# Editing a nanobody against a DUF5655 protein from Bullifex porci

The target is a DUF5655 domain-containing protein from Bullifex porci.

Target sequence: MNNEQAFFQYREWAEDIYNDLKKKLISSFPVVNIRVQKTQITFSNTRVFGCVSFLKVVKKSETRSPYIVLTLGLPYALSSLRVKAMTEPYPGRWTVHIPIFDSKEIAKELLSWIKEAYLFAESK

Starting nanobody, numbered sequentially rather than by an antibody scheme: QVQLVESGGGVVQPGRSLRLSCAASGSISSIVLMGWYRQAPGKQRELVASIFTGDGYTNYADSVKGRFTISRDNSKNTMYLQMNSLKPEDTAVYYCYALTAITLGLRILKAEAYWGQGTQVTVSS

Co-folded model of the target and the binder:
């Protein structure tokens, strides 16, 4: 069992969503380094541009299904109904949290936000 | 290396329109993304709209969908934001933004972000 498989042990639904995301990242960007940590899987070029985790960002009473969270680093606040939590840990650097309930949600809009985060990480 | 100059801001009544322009100069061939961002007093800077130069894909904040349109005129190196049906909530300083990327093959060697100085839009009766 590799580190990624261990991270998703007993959560095959989440691993399927993650594998689709990973495929799309690798096909969309020339450099995607993947590091599995205790509570998250990070994606980087020269710097971390995003990560996947099981962060709770949607109240249990409001969720329609289980989800994973994609976290992106951006130079601005992102005003979208898909963003469920957002912080500015440093001036001009925003951390936005986006729950993903289904692989179908990994489409052009989300990939464009990931592309912005990817480029922003290279610009730091 | 890239200079961004905004214009077209002003004071208008609710329901009216404005068109913002952002002229880019300098090392403009390396621009891969341009966008409009806004900041109201006491609020954080937020995305309004963005456009990728390669495929022309656009993004919009939910609050402006259907009312604002981003476009780009490659022949003039100018990006526009058409703002229709303006509301008091749209009052902010609007900033032009650009990201550049320099590559070797598929690898990104350098990426840089540039901000304009901003243009005020005020929507009030």

Every structure and binding effect described here is computed, and none is measured.

## CDR2 and CDR3 at the target's helical face

F52D puts an aspartate in CDR2, where the binder's phenylalanine rests against target S112 and K115. Is this design predicted to be a tighter or a looser binder than the starting nanobody? Looser, and it has no reliable bound structure. Aspartate might seem a natural partner for K115, but it probably cannot replace the broad surface that a ring lays against the lysine's carbon chain.

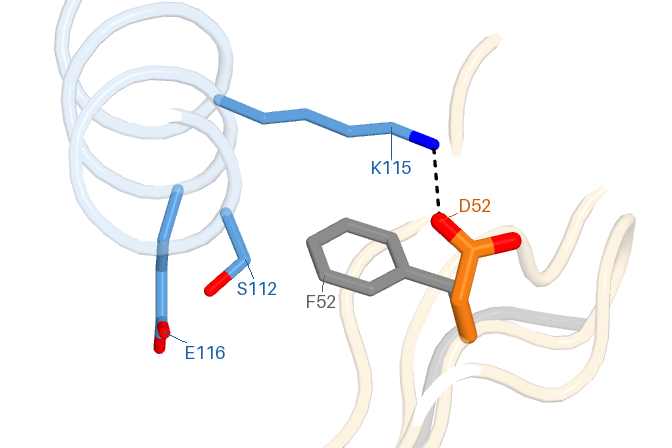
F52D near target S112, K115 and E116, with the old side chain in gray, the new one in orange and target residues in blue. The close-ups each come from a single predicted structure, whose polar contacts are dashed; some don't hold up in repeat predictions, and the text doesn't count them.

The starting nanobody remains the current lead. Its Y57 lies across target K108, E109 and S112 and hydrogen-bonds to the E109 backbone, while its A111, in CDR3, touches target E122 and S123. Does a design with Y57K and A111Y hold on more tightly? Seemingly not; its predicted grip loosens, and its placement becomes uncertain. Losing one ring or making room for another could be responsible.

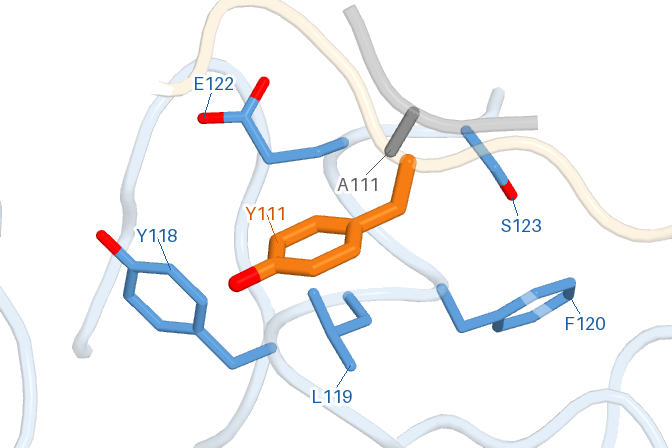
A111Y, overlaid on the earlier design's pose, with target Y118, L119, F120, E122 and S123.

N59Y replaces a binder asparagine that hydrogen-bonds to target S112, and A111L enlarges the alanine beside target E122 and S123. Does this pair undermine what the current lead does well? Yes, the prediction is for weaker binding, with no dependable pose. Both edits add bulk and one may cost a hydrogen bond, but their effects cannot be separated.

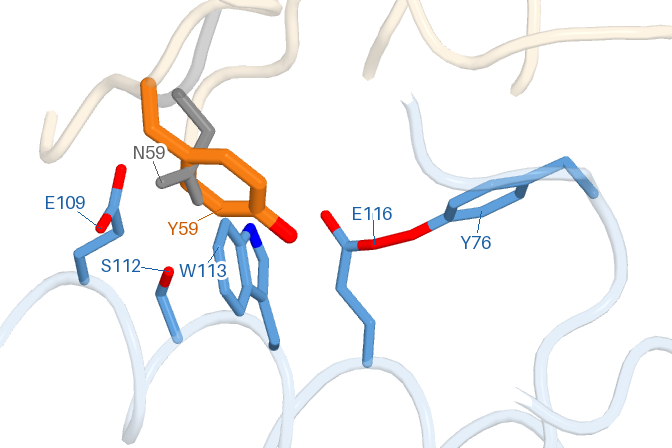
N59Y, overlaid on the earlier design's pose, with target Y76, E109, S112, W113 and E116.

Y57V changes only the binder tyrosine that covers target K108, E109 and S112. Is it true that this would impair recognition? True, according to the prediction, which cannot place the binder with confidence. Valine is probably too short to span that patch, and it has no hydroxyl to offer the E109 backbone.

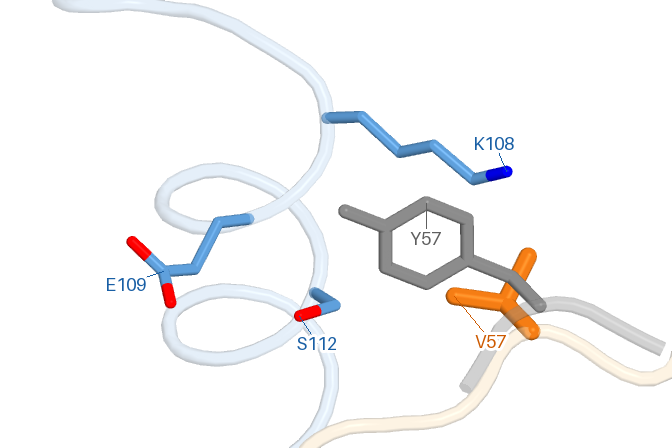
Y57V beside target K108, E109 and S112.

A111T adds a methyl and a hydroxyl to the binder alanine next to target E122 and S123. How does this design compare with the current lead? It is predicted to bind worse, without a convincing docked arrangement. Even this modest enlargement is unwelcome, suggesting little spare room or a poor fit for a branched side chain.

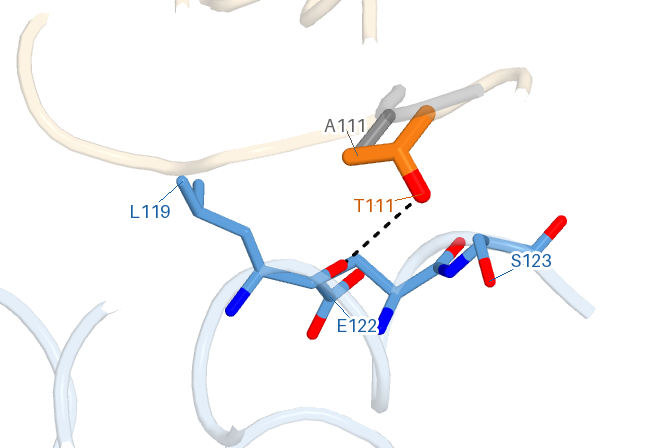
A111T beside target L119, E122 and S123.

Y57R swaps the binder's ring over target K108, E109 and S112 for a long, positive side chain. Is the expected binding tighter or looser? Looser, and the pose is in doubt. Arginine could in principle pair with E109, but binder K65 already does so, and target K108 nearby may repel another positive charge.

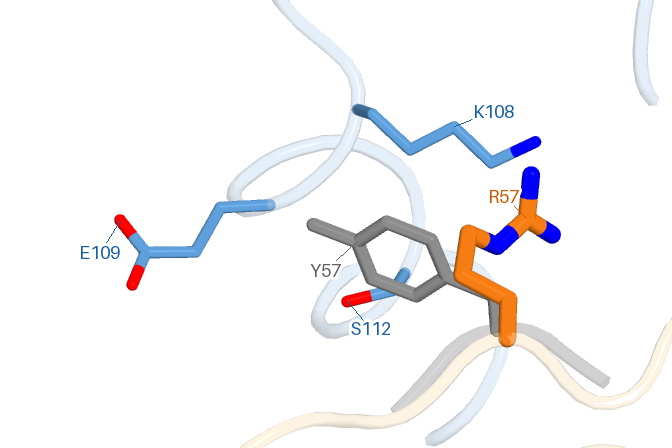
Y57R, overlaid on the earlier design's pose, with target K108, E109 and S112.

F52L keeps a hydrophobic binder residue where phenylalanine meets target S112 and K115. Does this design hold on more tightly? Seemingly not; the modelled grip weakens and no trustworthy complex emerges. Together with F52D, this suggests that the site needs the ring's size or flat shape as well as its oily character.

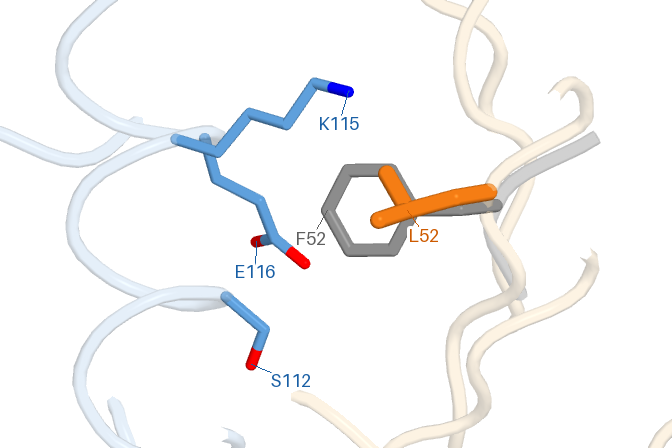
F52L beside target S112, K115 and E116.

## Around target L119 and the neighbouring loops

Y57Q replaces the binder tyrosine on target K108, E109 and S112, while L99F changes a CDR3 leucine that contacts target L119. Does this pair undermine the current lead? No, it builds on it: predicted binding improves, and this design becomes the current lead.

Q57 only grazes K108 and S112, but F99 reaches both L119 and F120. Elsewhere, binder L33 gains contact with target L119, binder Q44 hydrogen-bonds to target W94, and binder R45 hydrogen-bonds to the backbone of target P75. Fuller hydrophobic packing around L119 is a plausible explanation, though neither edit can be credited separately.

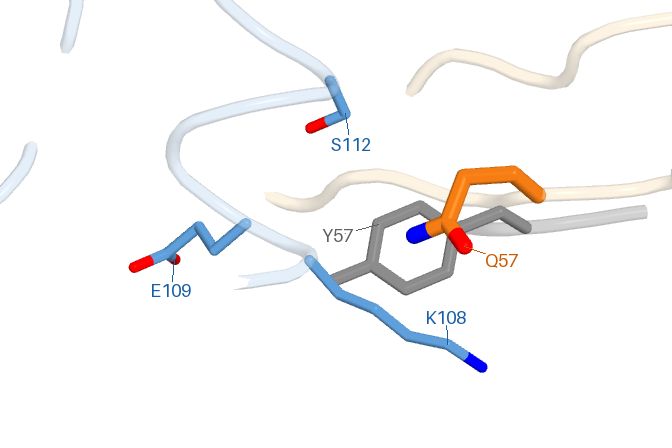
Y57Q beside target K108, E109 and S112.

F99I exchanges the binder's new ring on target L119 and F120 for a branched side chain. Is it true that this would impair recognition? True, in the prediction. I99 keeps L119 but no longer reaches F120. Binder Q44 also loses its hydrogen bond to target W94, and binder R45 loses contact with target Y76 and its bond to the target's G92 backbone. The ring's longer reach appears to matter.

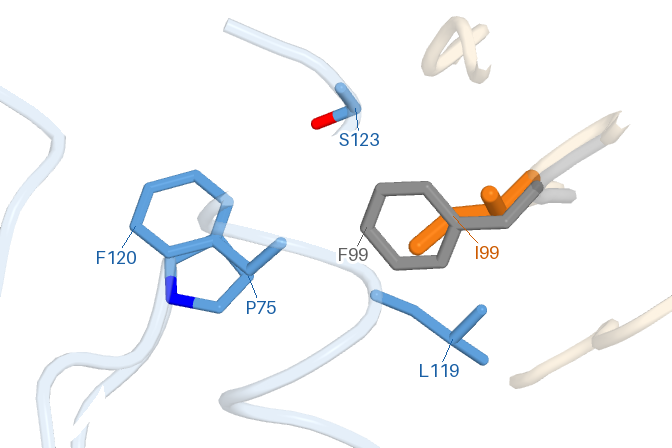
F99I beside target P75, L119, F120 and S123.

F52V shrinks the binder phenylalanine that, in the current lead, leans on target K115. How does this design compare? It is predicted to bind far worse, and its position on the target is unresolved. Valine presumably leaves much of the lysine uncovered, in keeping with the aspartate and leucine results.

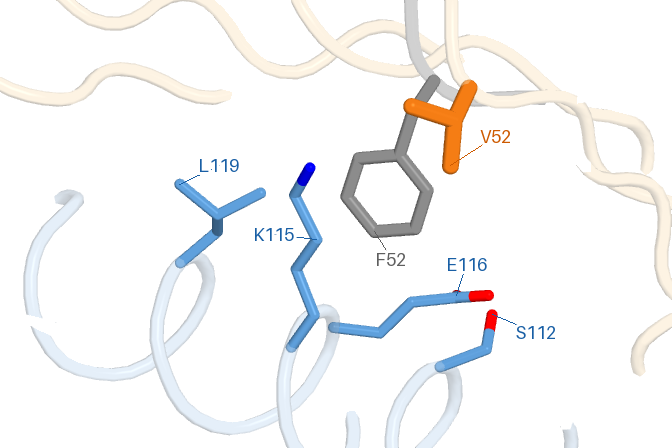
F52V beside target S112, K115, E116 and L119.

F99I and A111G together remove the binder's ring from target L119 and F120 and its methyl group from target E122 and S123. Tighter or looser? Much looser by prediction, with no credible pose. F99I alone does less damage, so glycine seems to add to the loss, perhaps by giving up packing or loosening the loop.

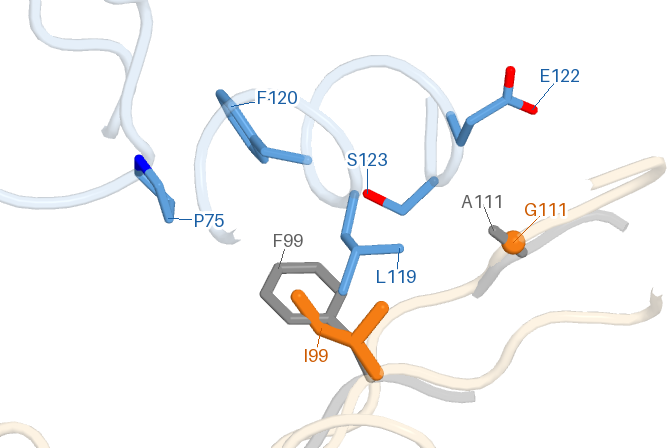
F99I and A111G beside target P75, L119, F120, E122 and S123.

A101G trims a binder CDR3 alanine that has no consistent contact with the target. Does this design hold on more tightly? Seemingly yes; predicted binding improves, and it becomes the current lead.

G101 makes no lasting contact either. Binder Q44 and R45 lose their hydrogen bonds to target W94 and the G92 backbone, respectively, and binder N59 stops touching target W113. The contacts do not explain the gain, though glycine might let CDR3 settle more comfortably.

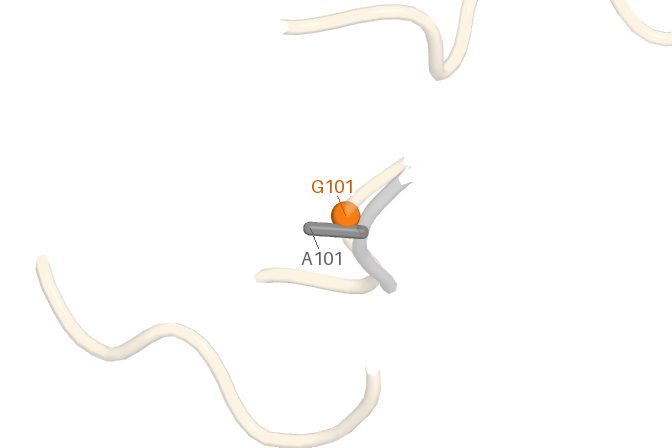
A101G, with no target residue near enough to be drawn.

## Across the binder's CDR loops

L33F places a ring in CDR1, where the binder's leucine fits against target E116 and L119. Does it undermine the current lead? Yes, predicted binding drops sharply and the binder has no well-defined placement. A rigid ring probably crowds a space that leucine already fills.

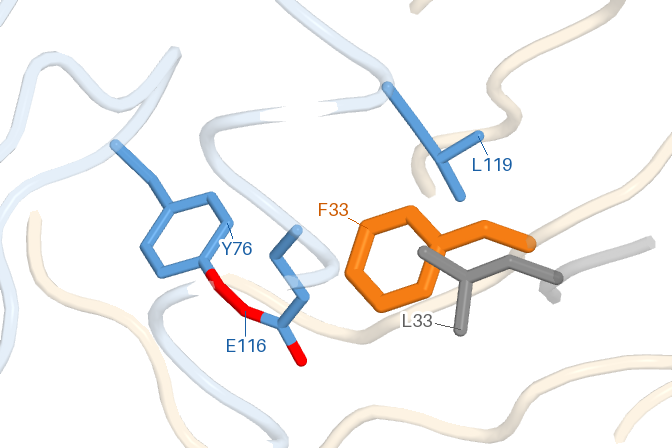
L33F beside target Y76, E116 and L119.

Q57F changes the binder glutamine that now touches only target K108. Is it true that this would impair recognition? Not true; recognition is predicted to improve, and this design becomes the current lead.

F57 spreads over K108, E109 and S112, as the original tyrosine did. A close approach between two negative residues, binder D62 and target E109, also disappears. The ring's coverage probably helps, even without a hydroxyl, although phenylalanine and tyrosine are not compared directly.

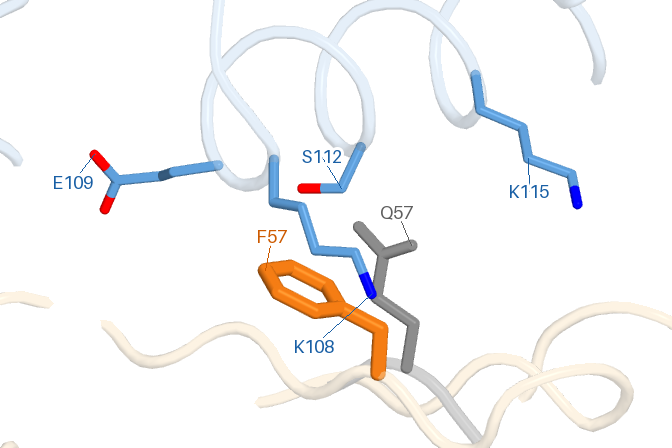
Q57F beside target K108, E109, S112 and K115.

L33W puts tryptophan in place of the binder leucine against target E116 and L119. How does this design compare with the current lead? It is expected to bind far worse, with no reliable pose. As with phenylalanine, the likely problem is too much bulk.

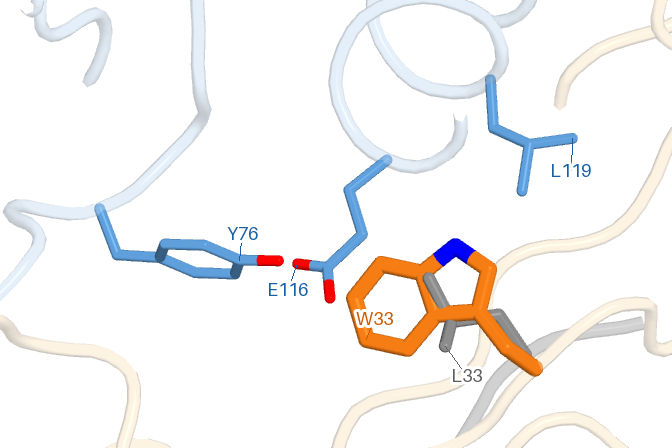
L33W, overlaid on the earlier design's pose, with target Y76, E116 and L119.

L106Y replaces a binder CDR3 leucine that just brushes target P30. Is this design tighter or looser? Neither; its predicted affinity roughly matches that of the current lead, which stays in place. Y106 finds no persistent partner, so this position seems to contribute little with either residue.

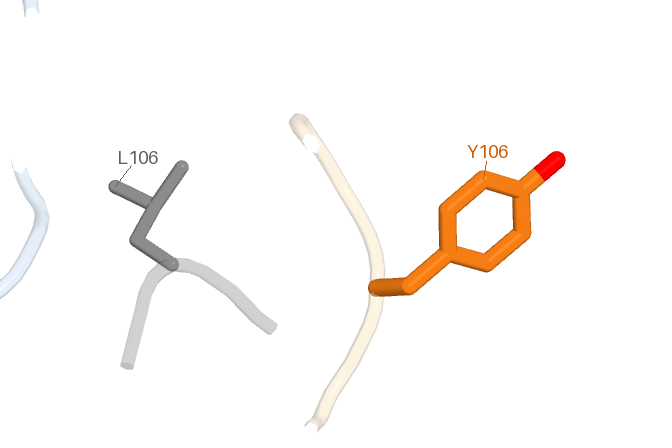
L106Y, with the old binder overlaid on the new pose and no target residue near enough to be drawn.

## What this target wants from a binder

The best design carries Y57F, L99F and A101G. It is predicted to bind far better than the starting nanobody, with a confidently modelled interface.

Its sequence: QVQLVESGGGVVQPGRSLRLSCAASGSISSIVLMGWYRQAPGKQRELVASIFTGDGFTNYADSVKGRFTISRDNSKNTMYLQMNSLKPEDTAVYYCYAFTGITLGLRILKAEAYWGQGTQVTVSS

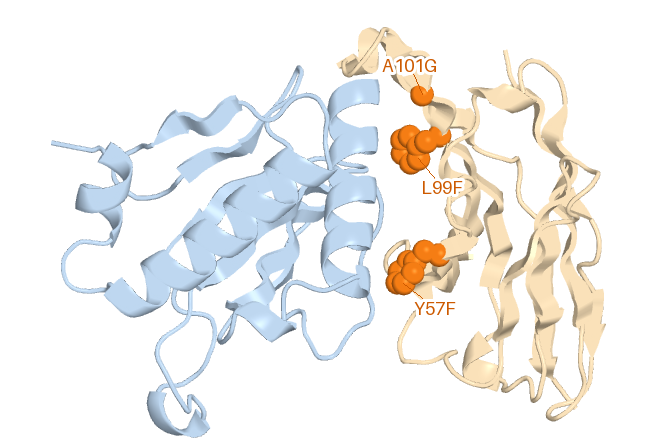
The whole final complex, with the target in pale blue, the binder in pale orange and side chains that differ from the start as orange spheres.

The predictions favor aromatic rings at three binder positions along the target's helical face: F52 on S112 and K115, F57 across K108, E109 and S112, and F99 on L119, F120 and S123. They also favor leucine at binder position 33, against target E116 and L119, and alanine at 111, against target E122 and S123. Glycine is preferred to alanine at 101, for reasons that remain unclear.

The modelled interface also includes hydrogen bonds from binder S50 and N59 to target E116, another from N59 to target S112, and a salt bridge between binder K65 and target E109. Binder framework residues R45, L47 and D62 grip the target's P75–L81 loop, largely through backbone hydrogen bonds and packing. None of these residues is edited alone, so their individual worth is untested.

The predictions argue against smaller side chains at binder position 52, valine or positive charge at 57, isoleucine at 99, rings at 33 and added bulk at 111. They favor broad rings where there is surface to cover, and compact side chains where the fit already appears snug.